Nanobody variants against a Microvirga DUF2188 domain-containing protein

The nanobody covered a surface of the Microvirga DUF2188 domain-containing protein where a helix lies beside beta strands. The middle of this patch is hydrophobic, with acidic side chains on the strands and polar and basic ones toward the end of the helix. Nothing was measured: all structures and effects on binding were computed.

Target sequence: MSEQDLYVIRASGEGWAVHLGEETLGRFGERPQAIEAAVVVAEASARQGKAAGVVLEEGDDQVPIWDAGRDAYSDLS

Starting nanobody (VHH, 115 residues): QLQLVESGGGLVQAGGSMRLSCAASRNISPFGLGWHRQAPGKQRELVAKIELGTTDYADSVKGRFTISRDNTKNTVYLQMNSLKVEDTAVYYCAARNIITGETYWGQGTQVTVSS

Modelled complex:
């Protein structure tokens, strides 16, 4: 299973946006608001049986913010 | 742009069963999903929804209809059992962006229940 729901928080203009793939799911004035929204939908993904995570995009790097908990050997995402 | 396409509608006798499907063009994980229906001369009404792990049903269909979702197939279903003539309507699939509240609708599929 190579597909996961990776929610990405990006700076967007003077605010912040939450993305899933090419889809922009919402825009926020402040980063904590974007993080909260991303975690809500990532938890929904996980409750529905999909691997899910939230990362903050900083330049070319993705900084892990949240992960849907782990089983013994699949949490090295 | 999220697009929704319903299928599975048609003619069925009262007491029968029917399963509606709704295929989404994109990942549905960040969406609440639902089915609405509109009978001739009536307002569109919520039939069933599933959002954040919680399901809700109109009183008129409780115990007879079941909503489910398969996020790996980007599909939502409505299983309709013990159908009645009053269930005759156009059924619409809906997806609600959990973050913004924006709702996307399908084109509808006709369900006709004959006695």
């Amino acid at each position: 299973m190579s597909e996961q729901d990776l929610y990405v928080i990006r700076a967007s203009g003077e605010g912040w946006a939450v993305h899933l793939g090419e889809e922009t799911l919402g825009r926020f004035g402040e980063r904590p608001q974007a993080i909260e929204a991303a975690v809500v939908v990532a938890e929904a993904s996980a409750r529905q049986g999909k691997a899910a995570g939230v990362v903050l995009e900083e330049g070319d790097d993705q900084v892990p913010i949240w992960d849907a908990g782990r089983d013994a050997y699949s949490d090295l995402s | 742009q999220l697009q929704l396409v319903e299928s599975g509608g048609g003619l069925v006798q009262a007491g029968g069963s029917m399963r509606l499907s709704c295929a989404a063009s994109r990942n549905i994980s960040p969406f609440g999903l639902g089915w609405h229906r509109q009978a001739p001369g009536k307002q569109r009404e919520l039939v069933a929804k599933i959002e954040l792990g919680t399901t809700d049903y109109a009183d008129s269909v409780k115990g007879r209809f079941t909503i489910s979702r398969d996020n790996t197939k980007n599909t939502v279903y409505l299983q309709m059992n013990s159908l009645k003539v009053e269930d005759t309507a156009v059924y619409y699939c809906a997806a609600r962006n959990i973050i913004t509240g924006e709702t996307y609708w399908g084109q509808g599929t006709q369900v006709t229940v004959s006695s």

Numbering runs sequentially along each chain and follows no antibody scheme. Target residues are always labelled as such, and all others are the binder's.

At the start, R26 in CDR1 formed a salt bridge with target E23, while N27 and S29 hydrogen-bonded to target D5. P30 and the CDR3 residues I98 and I99 covered the hydrophobic middle. N97 hydrogen-bonded to the backbone of target L25, and framework residues R69 and N71 to target Q48. Each candidate was built on and compared with the current lead, the best design up to that point.

Candidate 1. The model suggested that F31Y, in CDR1, left affinity for the target higher than before. Phenylalanine had made no consistent contact, whereas tyrosine lay against target E23 and hydrogen-bonded to it. The added hydroxyl suits a carboxylate partner and apparently outweighed the loss of the R26 salt bridge to the same glutamate. This candidate became the current lead.

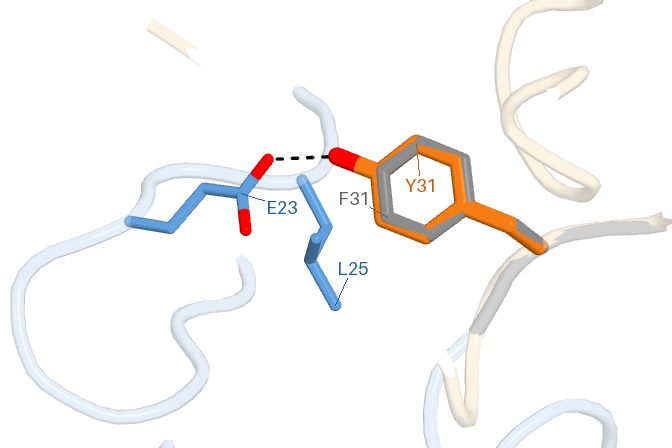
F31Y near target E23 and L25, with the old side chain in gray, the new one in orange and target residues in blue. Only one of the repeated predictions is pictured each time, with dashes for its possible hydrogen bonds; only those that persist from model to model count as bonds in the text.

Candidate 2. For the N27F variant, changed in CDR1, the interface was predicted to bind far worse. Phenylalanine preserved the contact with target L20 but could not replace asparagine's hydrogen bond to target D5. That bond probably mattered more than added hydrophobic bulk, and a new contact between L52 and target A44 did not compensate. N27 stayed.

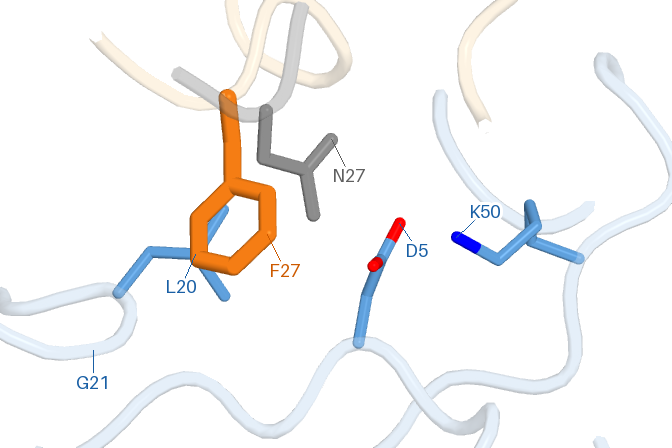
N27F with target D5, L20, G21 and K50.

Candidate 3. With S29F and Y31L included in CDR1, the binder was expected to fall far short of the current lead. S29 had hydrogen-bonded to target D5 and Y31 to target E23, which neither hydrophobic replacement can do. The binder could not be placed reliably, so its new contacts were unknown, as was each change's share of the loss. Both were dropped.

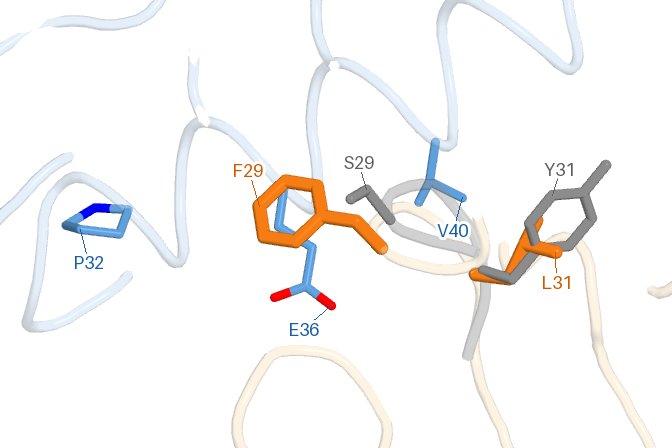
S29F and Y31L with target P32, E36 and V40, the old binder laid onto the new pose.

Candidate 4. The predicted effect of P30I on binding was a large decrease. This CDR1 proline had rested on target L20, L25 and V41, and the variant had no dependable docking position. Since isoleucine is also hydrophobic, the result suggested that proline's compact ring or its restraint on the loop backbone was important. P30 was retained.

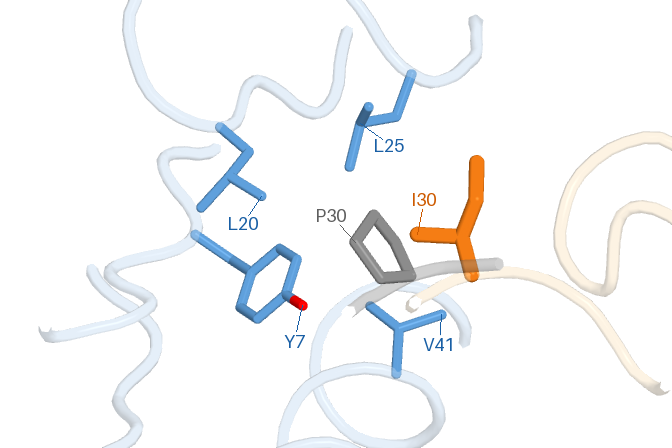
P30I with target Y7, L20, L25 and V41.

Candidate 5. With Y31E, modelled binding deteriorated sharply relative to the current lead. Tyrosine's contact with target E23 gave way to an uncertain binding mode. Glutamate removed the ring and would bring a negative charge toward that acidic residue, either of which could have contributed. The change was discarded.

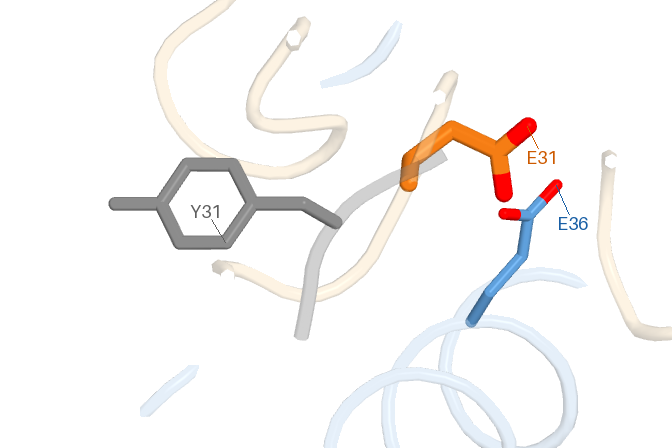
Y31E with target E36, the old binder superimposed on the new pose.

Candidate 6. Predicted affinity for the S29I and P30N variant went down steeply. No trustworthy arrangement of the complex emerged. Isoleucine lacks the hydroxyl that serine offered target D5, and asparagine is more polar and flexible than the proline that had covered target L20, L25 and V41. Either change could have been responsible, and neither was kept.

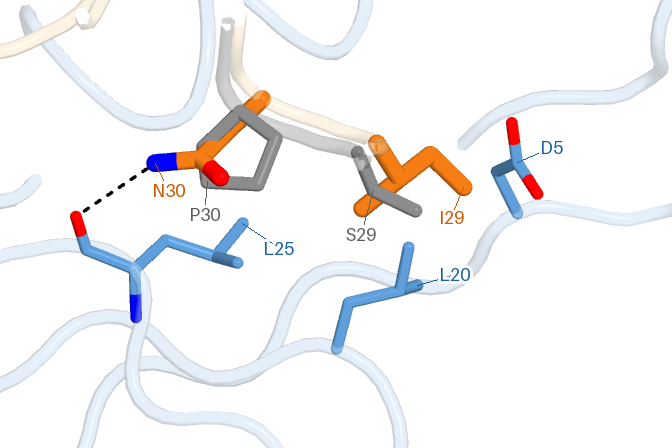
S29I and P30N with target D5, L20 and L25, the old binder overlaid on the new pose.

Candidate 7. The model suggested that Y31R left affinity far lower than before. Arginine formed a salt bridge with target E23 in place of tyrosine's hydrogen bond and close packing. Complementary charge was apparently not enough, perhaps because a flexible chain cannot fill the space as a flat aromatic ring does. Y31 remained.

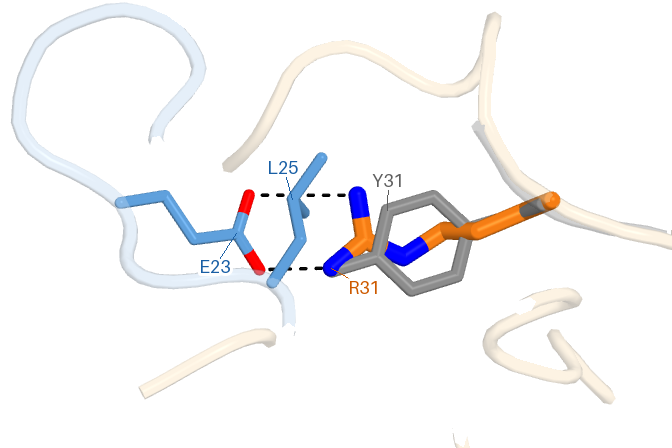
Y31R with target E23 and L25.

Candidate 8. For the variant combining P30A in CDR1 with I98W in CDR3, the interface was predicted to bind much worse. Both original residues had touched target V41, and proline also met target L20 and L25. The new placement was too uncertain to interpret. Alanine may have loosened the loop, or tryptophan may have crowded the helix. The pair was set aside.

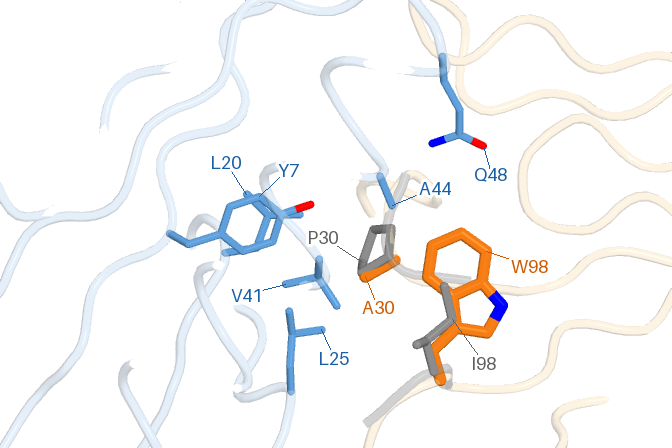
P30A and I98W with target Y7, L20, L25, V41, A44 and Q48.

Candidate 9. As long as it carried I98R and I99V in CDR3, the binder was expected to trail the current lead by a wide margin. I98 had sat against target V41, whereas arginine only grazed target V40, V41 and A44, a nonpolar stretch ill suited to a charge. The shorter V99 kept target L25, F28 and V41 but no longer reached target V18 or A37. Poorer hydrophobic coverage from either change was a plausible cause, although L52 gained contact with target A44. Both isoleucines stayed.

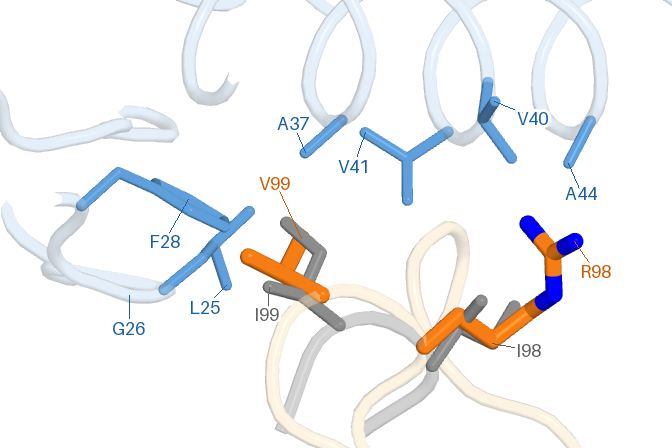
I98R and I99V with target L25, G26, F28, A37, V40, V41 and A44.

Candidate 10. The predicted effect of G32N in CDR1 together with L52Q in CDR2 was an increase in binding. L52 had only brushed target A44, while glutamine settled against it and hydrogen-bonded to target R47, a good partner for an amide oxygen. N71 also regained a hydrogen bond to target Q48. Position 32 made no consistent contact before or after, so the contacts pointed toward Q52, but neither change was tested alone. Both entered the current lead.

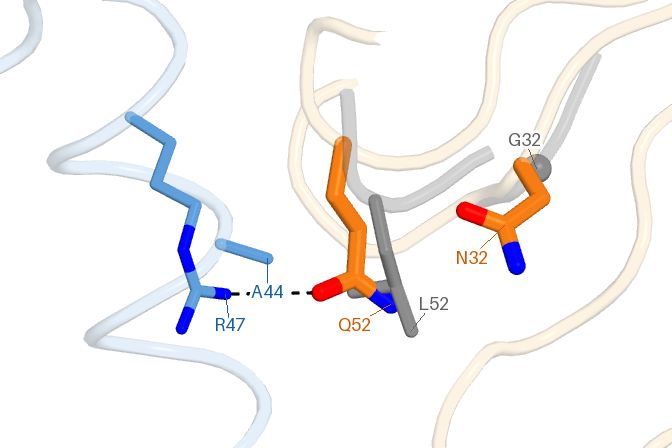
G32N and L52Q with target A44 and R47.

Candidate 11. With S29E, computed binding deteriorated relative to the current lead. Glutamate kept the backbone hydrogen bond to target Q48 and added a salt bridge to target K50. However, it put a negative charge against target D5, where serine had offered a hydrogen bond, and N27 lost its own bond to that aspartate. These costs seemed to exceed the gain, and S29 was retained.

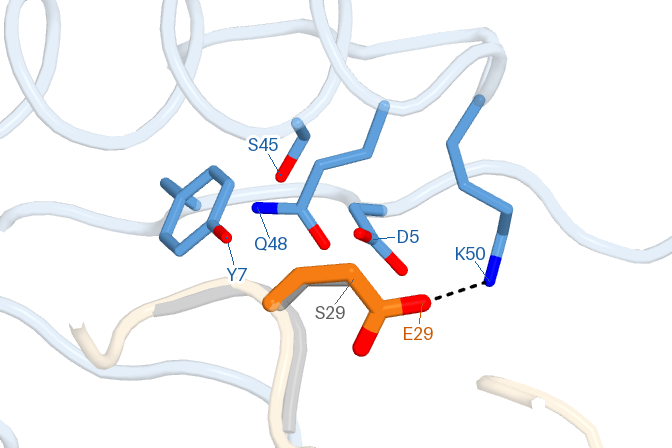
S29E with target D5, Y7, S45, Q48 and K50.

Candidate 12. Predicted affinity for the I98M variant stayed about the same. Methionine maintained the contact with target V41 and extended to target A44. Elsewhere, S29 gained a hydrogen bond to target Q48 and P30 regained contact with target V41. The helix appeared to tolerate this flexible hydrophobic side chain, but the extra contacts brought no clear benefit, and the change was not carried forward.

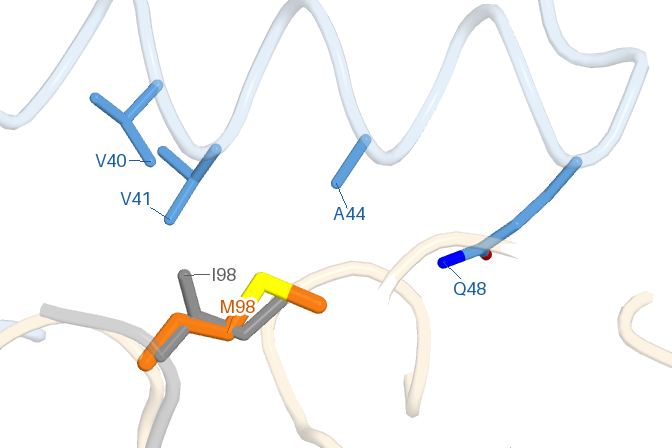
I98M with target V40, V41, A44 and Q48.

Candidate 13. The model suggested that D56T, in CDR2, left affinity roughly where it was. Neither aspartate nor threonine engaged the target in any lasting way, which probably explained why removing the charge mattered so little. The current lead kept D56.

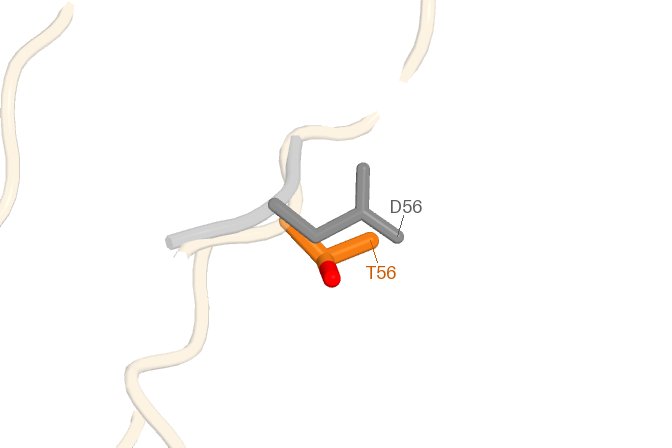
D56T, with no target residue close enough to be drawn.

Candidate 14. For the R26D variant, changed in CDR1, the interface was predicted to bind far worse. Arginine had still leaned against target E23, even without its original salt bridge. Aspartate gave up that contact and placed its own negative charge near the glutamate, making repulsion a likely cause. R26 stayed.

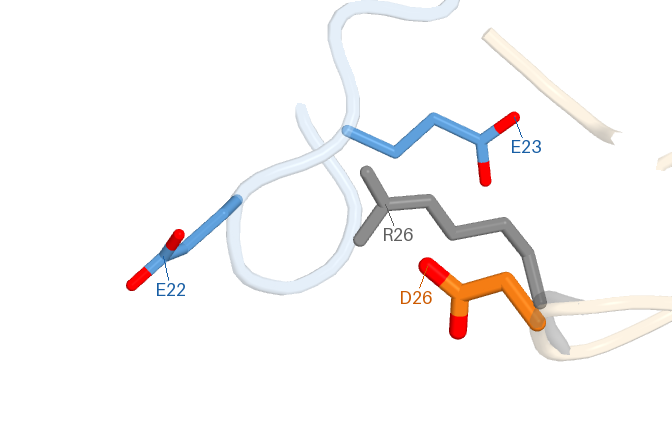
R26D with target E22 and E23.

Candidate 15. With R26D and Y31V both included, the binder was expected to underperform the current lead severely. R26 and Y31 had each contacted target E23, and without them no reliable binding geometry was found. R26D alone had already caused a large predicted loss, so valine's contribution could not be judged. Neither change was adopted.

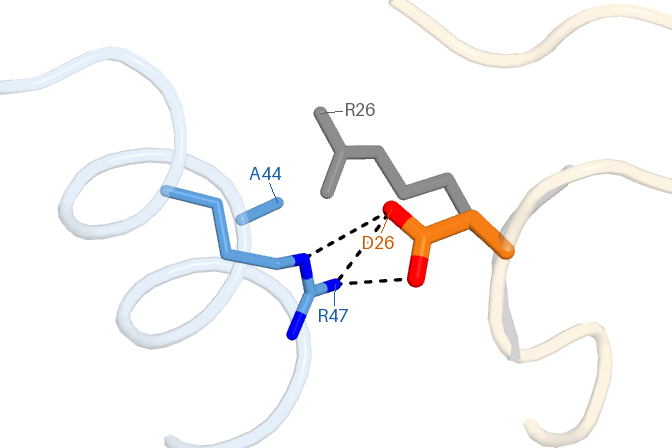
R26D with target A44 and R47, the old binder laid onto the new pose.

Candidate 16. The predicted effect of G53I, in CDR2, was an increase in binding. Glycine had made no stable contact, and isoleucine only skimmed target R47 and Q48. Meanwhile, Q52 lost its hydrogen bond to target R47 and I98 its contact with target V41. The contacts therefore did not explain the gain. G53I joined the current lead.

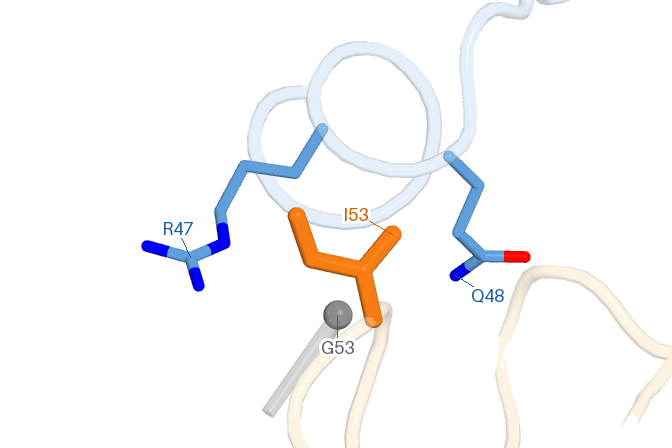
G53I with target R47 and Q48.

Candidate 17. With P30N and I99L, modelled binding deteriorated greatly relative to the current lead. P30 had covered target L20 and L25, and I99 had nestled among target L25, F28, A37 and V41. The variant's position on the target was uncertain. A polar residue at 30 or different branching at 99 may have spoiled the fit, but the effects were not separated. Both changes were dropped.

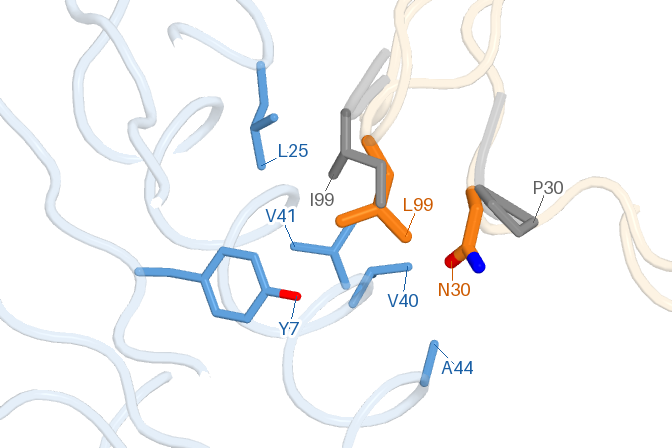
P30N and I99L with target Y7, L25, V40, V41 and A44, the old binder overlaid on the new pose.

Candidate 18. Predicted affinity for the Y31I variant went down sharply. Isoleucine has neither the flat ring nor the hydroxyl of the tyrosine that had engaged target E23, and the complex could not be modelled with confidence. Hydrophobic bulk alone seemed a poor substitute, and Y31 was kept.

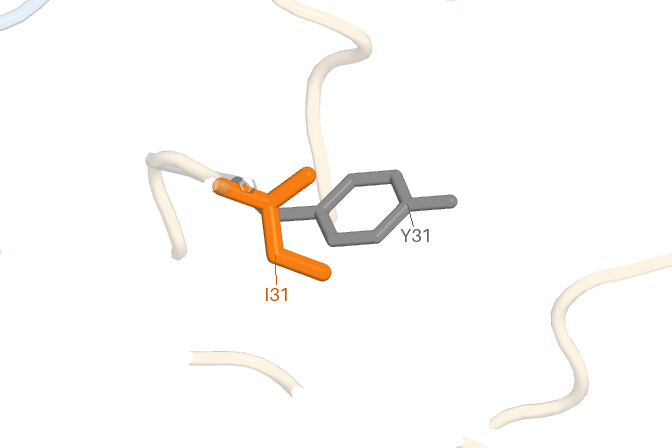
Y31I, the old binder laid onto the new pose, with no target residue near enough to be drawn.

The best design overall was candidate 16, carrying F31Y, G32N, L52Q and G53I. It was predicted to bind far better than the starting nanobody, and its interface was modelled with confidence.

Final sequence: QLQLVESGGGLVQAGGSMRLSCAASRNISPYNLGWHRQAPGKQRELVAKIEQITTDYADSVKGRFTISRDNTKNTVYLQMNSLKVEDTAVYYCAARNIITGETYWGQGTQVTVSS

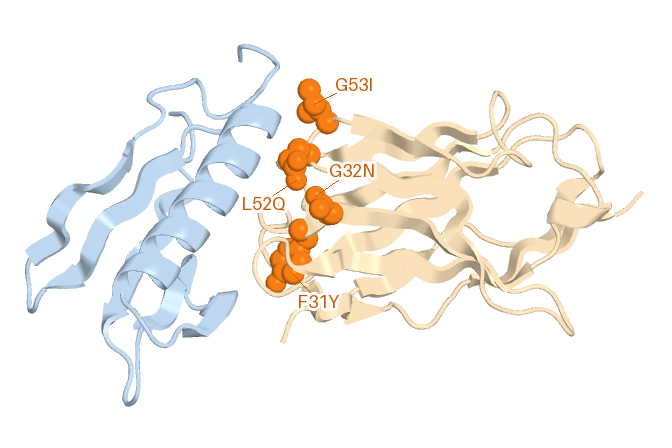
The whole final complex, with the target in pale blue, the binder in pale orange and side chains that differ from the start as orange spheres.

Along the target's acidic strands, the predictions favored neutral hydrogen-bond donors in CDR1: N27 and S29 for target D5, and Y31 for target E23, with R26 alongside. Position 31 appeared to need an aromatic ring, preferably with a hydroxyl, since glutamate, isoleucine and even a salt-bridging arginine all fared far worse.

Over the hydrophobic middle, they favored proline at 30 against target L20 and L25, and isoleucine at 99 among target L25, F28, A37 and V41, although I99 was never changed alone. Position 98 accepted isoleucine or methionine, and N97 held the backbone of target L25. On the helix, the preferred design set Q52, introduced together with N32, against target A44 and R47, with I53 nearby and the untested R69 and N71 meeting target Q48.

The predictions argued against acidic residues at 26, 29 or 31, against trading CDR1's hydrogen bonds for hydrophobic bulk, and against replacing P30. They favored a close hydrophobic fit in the middle, bordered by polar side chains that matched the target in shape as well as charge.